Q: What surface does this nanobody cover on its target, a bacterial methylated-DNA-[protein]-cysteine S-methyltransferase DNA binding domain-containing protein?

Target: MAKHSDELAQQILTVVDLIPRGQVASYGQVARLAGLPQHARLVGYVLKQLDAGADLPWHRVINSQGKIGLGKLDDDGANVQQQKLLAEGVAVIAGKIDLKKYQWKG

Starting nanobody: EVQLVESGGGLVQPGRSLTLSCAASGFAVATSLMGWYRQAPGKQRELVAAIFGTIKKYADSVKGRFTISRDNAKNSIYLQMNSLRPEDTALYYCAREELSLSGGALIVWGQGTQVTVSS

Predicted starting complex, target first:
Amino acid sequence: MAKHSDELAQQILTVVDLIPRGQVASYGQVARLAGLPQHARLVGYVLKQLDAGADLPWHRVINSQGKIGLGKLDDDGANVQQQKLLAEGVAVIAGKIDLKKYQWKG
Amino acid sequence: EVQLVESGGGLVQPGRSLTLSCAASGFAVATSLMGWYRQAPGKQRELVAAIFGTIKKYADSVKGRFTISRDNAKNSIYLQMNSLRPEDTALYYCAREELSLSGGALIVWGQGTQVTVSS
Repeated sequence: MAKHSDELAQQILTVVDLIPRGQVASYGQVARLAGLPQHARLVGYVLKQLDAGADLPWHRVINSQGKIGLGKLDDDGANVQQQKLLAEGVAVIAGKIDLKKYQWKG
Repeated sequence: EVQLVESGGGLVQPGRSLTLSCAASGFAVATSLMGWYRQAPGKQRELVAAIFGTIKKYADSVKGRFTISRDNAKNSIYLQMNSLRPEDTALYYCAREELSLSGGALIVWGQGTQVTVSS
């Protein structure tokens, strides 16, 4: 049903919206907190549907190895996810983030 | 029909505690983003605390003093307010927030319960 899949997306977006500034969460972490354990790929799918300018902190979601994976680009071809993370004080080195330092405890 | 009914407000002395309650009907709090907001005279309404699943979020001004909780069996949320200060004086609202892929939010508000902290 369309309403059921919209509800799953809403749960995912709600968790993403709650990730604190300056912290990150993995796709699996978002899925578990949304009540959708084992659905990390659905989190990725939902976030890929967002425009790069969406007023949600999609940039704070990374894979379980600390790598950024949402390939949204700005007009100059720069990776928007990396830029937003750097603006929040999250160090991104060769596309990777130190999860011990930055991972959300939620 | 979605309804939110707050209770537990009152007049208290600084340093005392209050517990606010919000009974919800027409939806399940267990699967909803629920929050407490407050509005003091002449100020904008501000988020105090939010709860979704196991996630809790607090405004910096209330961290360590206020605790949000949920009772799914009673379909209710609560705000435990300790060490109250005069600046906590406000009309407190229970709210349900729903987000969408378009980035919009739909918020349902209760009528509010007044908390006044004064000597």

A: Mainly one helix, from Gln10 to Leu18. In the binder's CDR1, Thr31 makes a backbone hydrogen bond to target Gln11, and Leu33 touches target Thr14. CDR2 sets Phe52 and Ile55 against target Val15 and Leu18, while CDR3 lies by target Gln10, Leu13 and Asp17. Numbering is sequential along each chain, with no antibody scheme. All structures and binding outcomes here are predicted rather than measured.

Q: Each trial alters the reference, meaning the best binder so far. Quick check on tryptophan in place of Ile55: gain, loss, or wash?

A: A large predicted loss. Ile55 nestles among target Val15, Leu18, Leu33 and Trp104, and with tryptophan no reliable binding arrangement emerges. The double ring is probably too bulky for this hydrophobic patch.

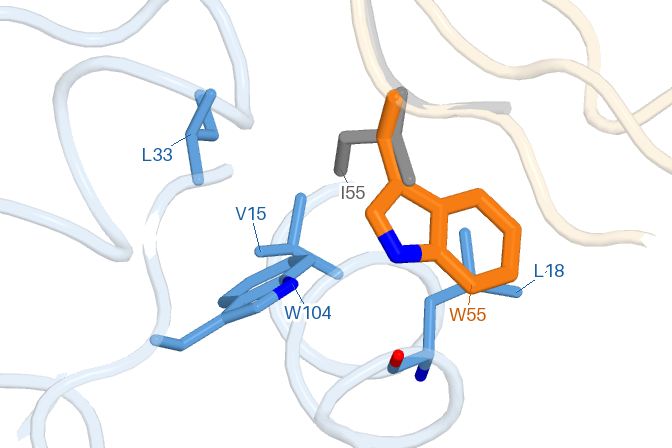
Tryptophan in place of Ile55, overlaid on the reference pose by target Val15, Leu18, Leu33 and Trp104, with the old side chain gray, the new orange and the target's residues blue. Each close-up shows one of several predicted models, with close polar atoms joined by dashes; the text follows the consensus of the predictions, so the two can differ.

Q: How would you label serine in place of Phe52 with tyrosine in place of Ile55: gain, loss, or neutral?

A: Loss, and a large one in the prediction. Phe52 lies against target Gln11, Thr14, Val15 and Leu18, whereas the variant cannot be placed with confidence. Serine may cover too little and tyrosine may crowd its site, but their effects are not separated.

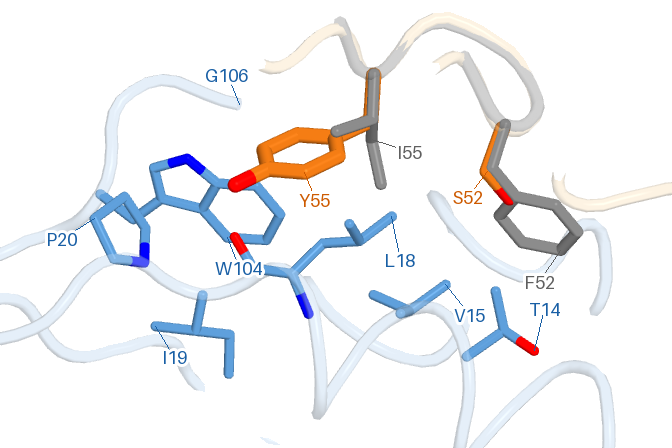
Serine in place of Phe52 and tyrosine in place of Ile55, overlaid on the reference pose near target Thr14, Val15, Leu18 and Trp104.

Q: Is binding gained or reduced with valine in place of Ile55?

A: Predicted binding is reduced, and the pose becomes uncertain. Valine is one carbon shorter, and this version of the interface may depend on isoleucine's fuller reach into the hydrophobic patch.

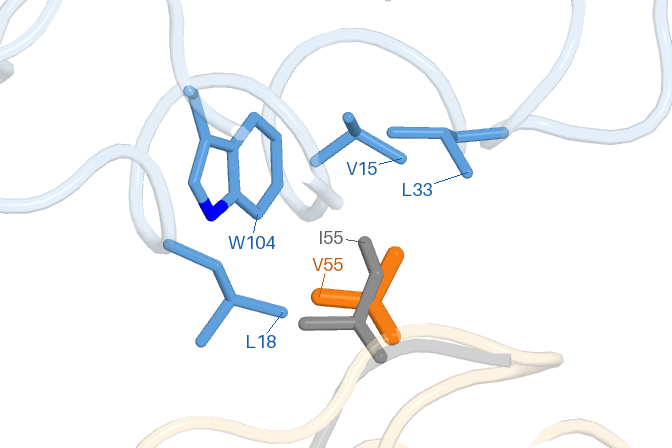
Valine in place of Ile55, with target Val15, Leu18, Leu33 and Trp104.

Q: Is leucine in place of Phe52, together with valine in place of Ile55, likely to harm binding?

A: Yes, it is expected to be very harmful. Both side chains over target Val15 and Leu18 shrink, and no dependable pose remains. Valine alone costs less, which suggests that losing the aromatic ring adds to the damage.

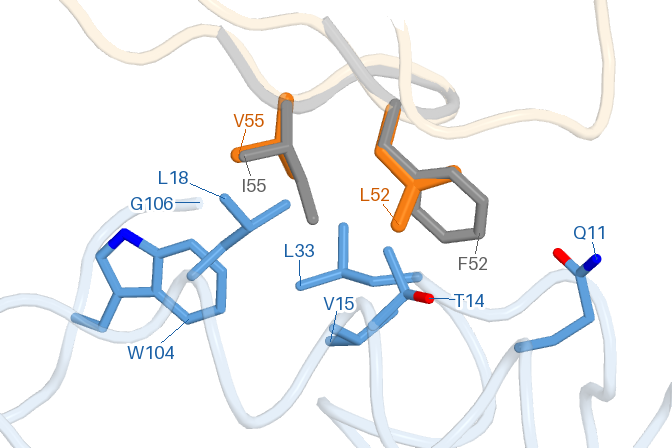
Leucine in place of Phe52 and valine in place of Ile55, overlaid on the reference pose near target Thr14, Val15, Leu18 and Trp104.

Q: Should glutamine in place of the binder's Leu33 keep, gain or lose binding?

A: It is predicted to lose binding. Leucine rests on target Thr14, while the glutamine variant has no well-defined placement. A polar amide may be a poorer partner for threonine's methyl group.

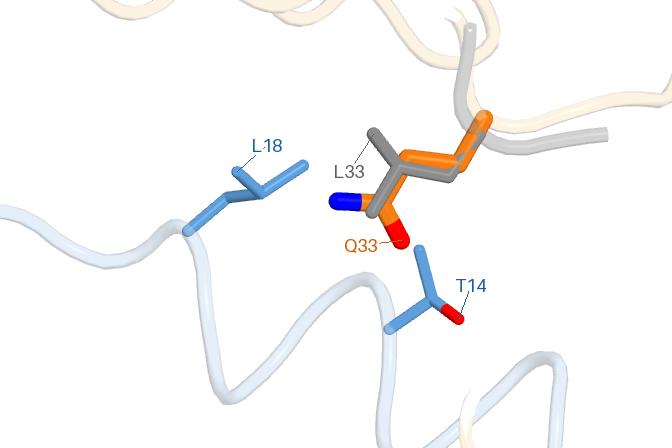
Glutamine in place of binder Leu33, with target Thr14 and Leu18.

Q: Glutamine in place of Ile55: gain, loss, or wash?

A: A large computed loss. The binder no longer settles convincingly on the target, plausibly because the nonpolar patch around target Leu18 and Trp104 offers an amide few hydrogen bonds. The starting design remains the reference.

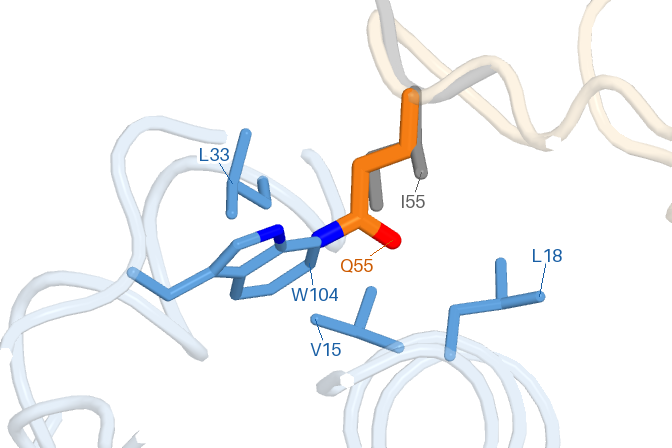
Glutamine in place of Ile55, overlaid on the reference pose by target Val15, Leu18, Leu33 and Trp104.

Q: Which label fits tyrosine in place of Phe52 with threonine in place of Glu98: gain, loss, or neutral?

A: Gain, as predicted, and both substitutions enter the reference. Tyr52 keeps a ring against target Thr14, Val15 and Leu18 but drops Gln11. Thr98 only grazes target Gln10, where glutamate lies more closely. These contacts do not explain the gain, and neither substitution can take sole credit.

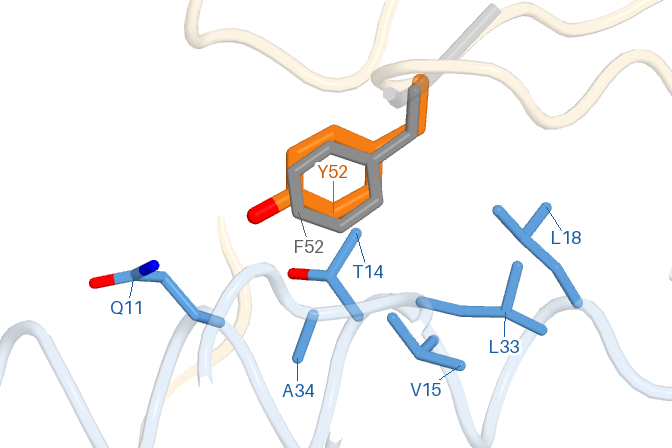
Tyrosine in place of Phe52, with target Gln11, Thr14, Val15 and Leu18.

Q: Does asparagine in place of Ser102 raise or reduce binding?

A: Neither; predicted binding is about the same. Neither polar side chain holds a lasting contact with the target, and the reference keeps serine.

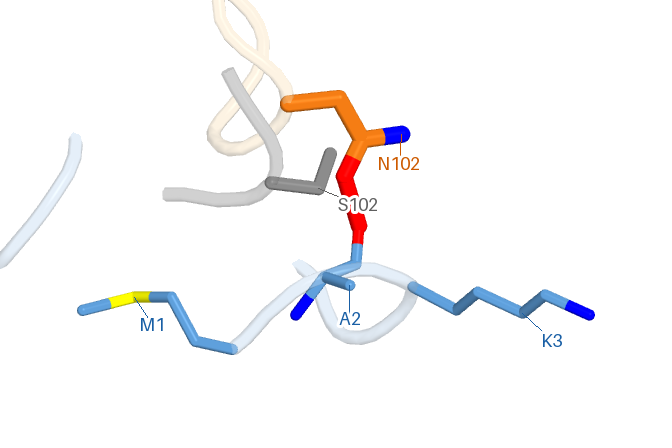
Asparagine in place of Ser102, with target Met1, Ala2 and Lys3.

Q: Is harm likely from valine in place of Ile55 plus aspartate in place of Leu99?

A: Yes, the predicted harm is large. Leu99 touches target Leu13 and Asp17 and makes a backbone hydrogen bond to Gln10, but the variant has no trustworthy pose. Aspartate could sacrifice nonpolar contact and repel Asp17, though this trial does not separate it from the valine.

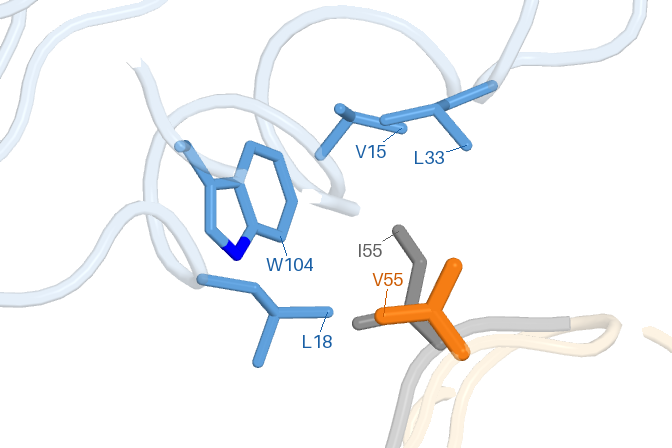
Valine in place of Ile55, overlaid on the reference pose by target Val15, Leu18, Leu33 and Trp104.

Q: With proline in place of Gly104, is the nanobody expected to keep, gain or lose binding?

A: It is expected to gain, and Pro104 is carried forward. Neither residue steadily touches the target, yet binder Leu101 now also reaches target Val46 and Gln49. Proline restricts the backbone where glycine leaves it flexible, so it may hold CDR3 in a shape that seats Leu101 better.

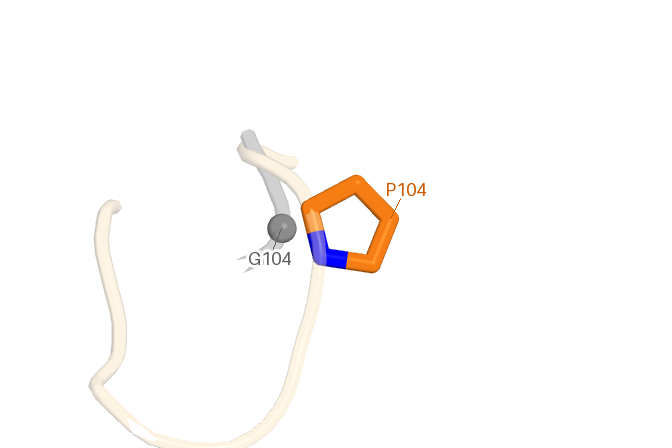
Proline in place of Gly104, with no target residue near enough to show.

Q: A quick check on alanine in place of Thr98 with tyrosine in place of Leu101: gain, loss, or wash?

A: A large modelled loss. Leu101 fits among target Ala9, Leu13, Val46, Gln49 and Leu50, and tyrosine loses both of those leucines. Binder Leu99 also lets go of Leu13, while Ala98 scarcely reaches target Gln10, which Thr98 contacts in the current reference. A poorly fitting ring is a plausible cause, but alanine may contribute.

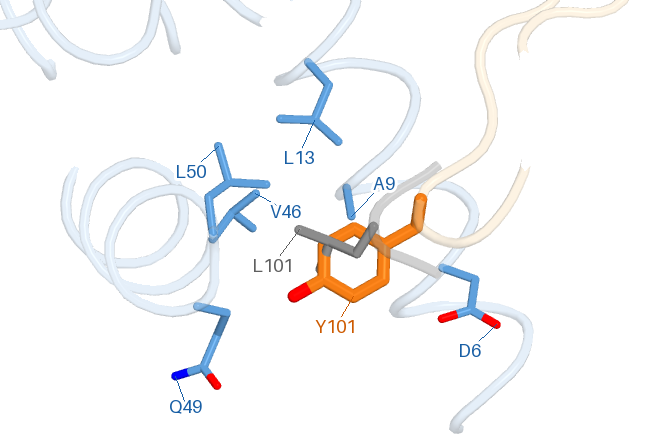
Tyrosine in place of Leu101, with target Ala9, Leu13, Val46, Gln49 and Leu50.

Q: Would you label serine in place of Ala30 a gain, a loss, or neutral?

A: Neutral in the prediction. The position makes no consistent target contact either way, so the added hydroxyl seems to have nothing to engage. Ala30 stays.

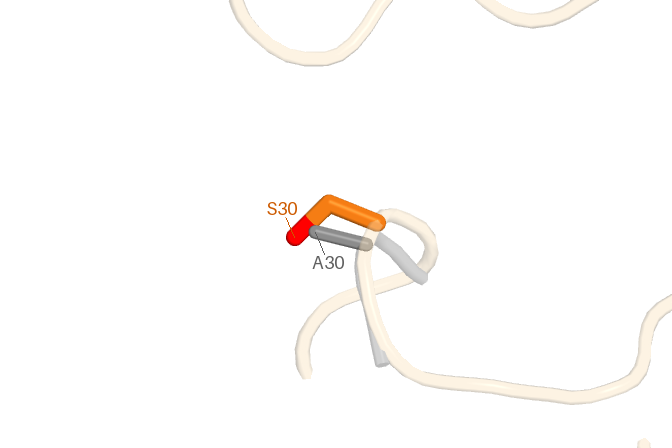
Serine in place of Ala30, with no target residue close enough to draw.

Q: Is binding gained or reduced with phenylalanine in place of Leu99?

A: Neither; computed binding is essentially unchanged. The ring retains leucine's contacts with target Leu13 and Asp17 and adds Thr14 and Leu56. Touching more residues brings no evident advantage here, and the reference keeps leucine.

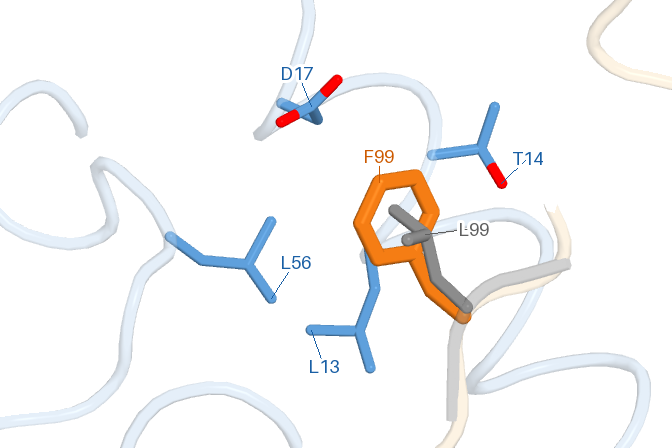
Phenylalanine in place of Leu99, with target Leu13, Thr14, Asp17 and Leu56.

Q: Is isoleucine in place of Leu99 likely to hurt binding?

A: No, it is predicted to be neutral. Isoleucine stays against target Asp17 and trades Leu13 for Leu56, while binder Leu101 loses target Ala9 and Val46. Position 99 appears to accept several hydrophobic shapes, even with some rearrangement nearby. The reference stands.

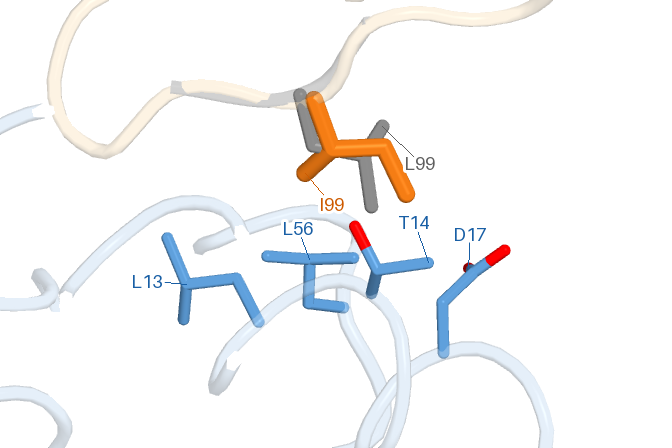
Isoleucine in place of Leu99, with target Leu13, Thr14, Asp17 and Leu56.

Q: Would valine in place of Thr98 keep, gain or lose binding?

A: It is expected to keep it. Valine is similar in shape but only brushes target Gln10, suggesting that neither threonine's hydroxyl nor its closer contact matters much. Thr98 is retained.

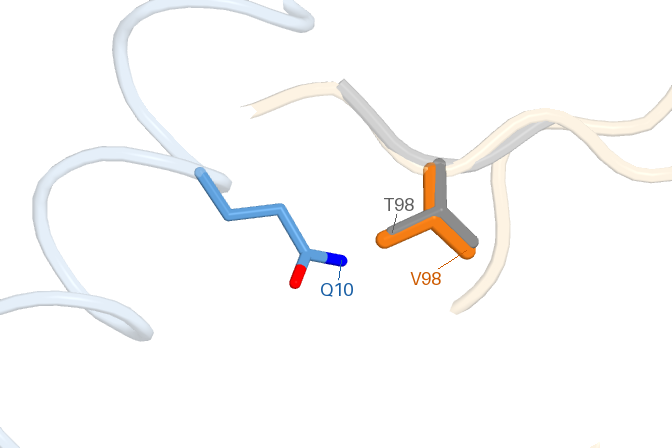
Valine in place of Thr98, with target Gln10.

Q: Phenylalanine in place of both binder Leu33 and Leu101: gain, loss, or wash?

A: A heavy predicted loss. In the reference, binder Leu33 meets target Thr14 and Leu18, and Leu101 occupies the site around target Leu13 and Val46. With both rings, the placement is too uncertain to read contacts, and either substitution could be responsible.

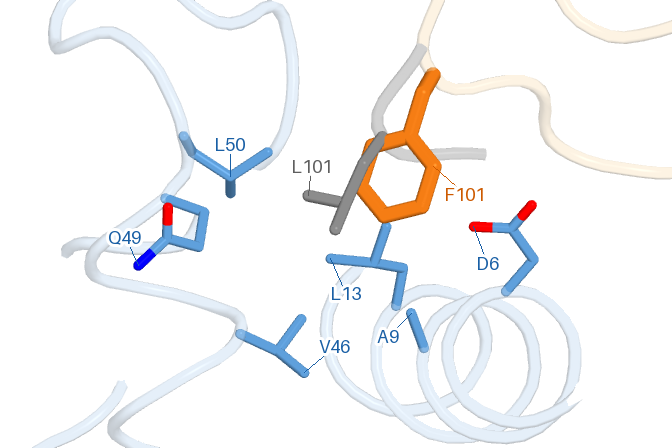
Phenylalanine in place of Leu101, with target Ala9, Leu13, Val46, Gln49 and Leu50.

Q: What label goes on phenylalanine in place of binder Leu33 alone: gain, loss, or neutral?

A: Loss, again predicted to be large. This substitution is enough to unsettle the pose, perhaps because the space against target Thr14 and Leu18 cannot take a ring. It could account for the previous trial, leaving the effect of phenylalanine at 101 unknown.

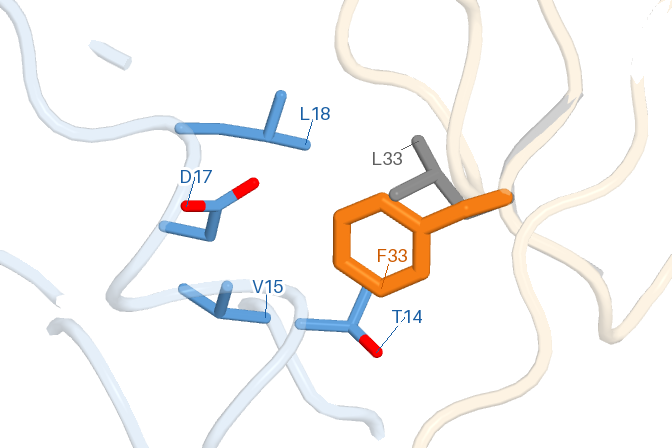
Phenylalanine in place of binder Leu33, overlaid on the reference pose by target Thr14, Val15, Asp17 and Leu18.

Q: Is binding increased or reduced by lysine in place of Glu97?

A: Increased, by prediction, and Lys97 joins the reference. Glutamate puts a negative charge near target Asp17, whereas lysine forms a salt bridge with it. Turning repulsion into attraction apparently outweighs two side effects: binder Leu99 loses contact with Asp17, and binder Lys57 comes near the similarly charged target Arg60.

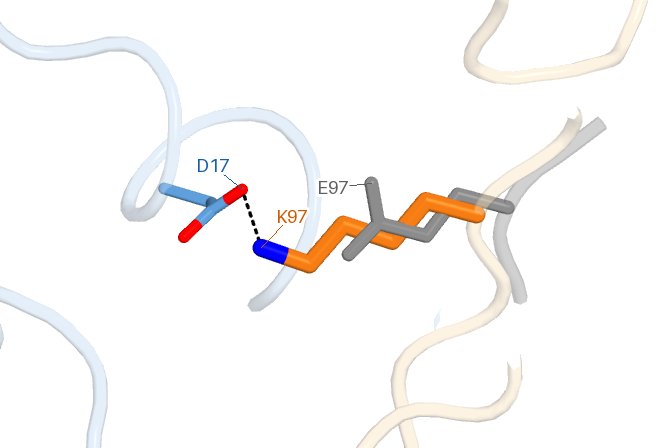
Lysine in place of Glu97, with target Asp17.

Q: On this reference, is valine in place of Ile55 likely to be harmful?

A: No, here it is modelled as neutral, and Ile55 stays. Valine loses target Val15 but keeps Leu18, Leu33 and Trp104, and binder Leu99 regains target Asp17. The same substitution hurts the starting design, so support elsewhere may now make the shorter side chain tolerable.

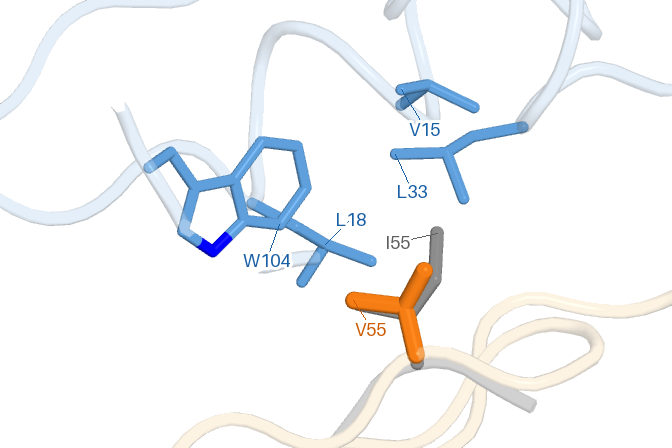
Valine in place of Ile55, with target Val15, Leu18, Leu33 and Trp104.

Q: Which design comes out best overall?

A: The one combining tyrosine in place of Phe52, lysine in place of Glu97, threonine in place of Glu98 and proline in place of Gly104. It is predicted to be far better than the start, with a confidently modelled interface.

Its sequence: EVQLVESGGGLVQPGRSLTLSCAASGFAVATSLMGWYRQAPGKQRELVAAIYGTIKKYADSVKGRFTISRDNAKNSIYLQMNSLRPEDTALYYCARKTLSLSGPALIVWGQGTQVTVSS

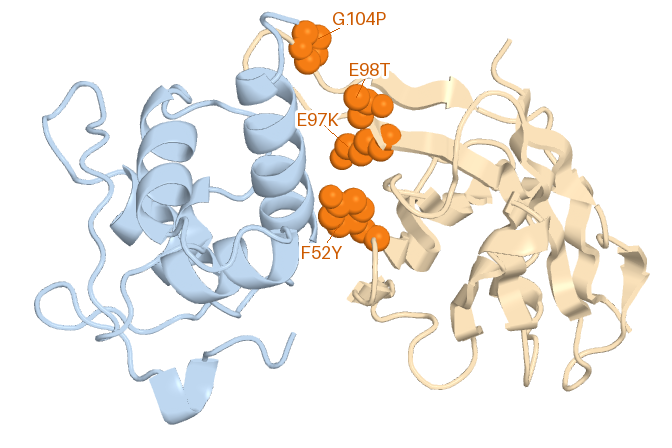
The whole final complex, with the target pale blue, the binder pale orange and side chains that differ from the start as orange spheres.

Q: What does this target want from a binder?

A: The predictions favor closely sized, largely nonpolar side chains over target Thr14, Val15 and Leu18: leucine at binder position 33, an aromatic ring at 52 and isoleucine at 55, where valine passes only in the best design. Alongside them, binder Lys57 touches target Leu18 and hydrogen-bonds to the backbone of Asp17, though no trial varies it.

In CDR3, they favor a positive charge at 97 facing target Asp17, a hydrophobic residue at 99, and leucine at 101 among target Ala9, Leu13, Val46, Gln49 and Leu50, apparently helped by proline at 104. Binder positions 30, 98 and 102 tolerate conservative changes.

They argue against glutamine or large rings at binder positions 33 and 55, and against negative charge beside target Asp17. Smaller residues at 52 and rings at 101 also look risky, although that evidence comes only from paired substitutions.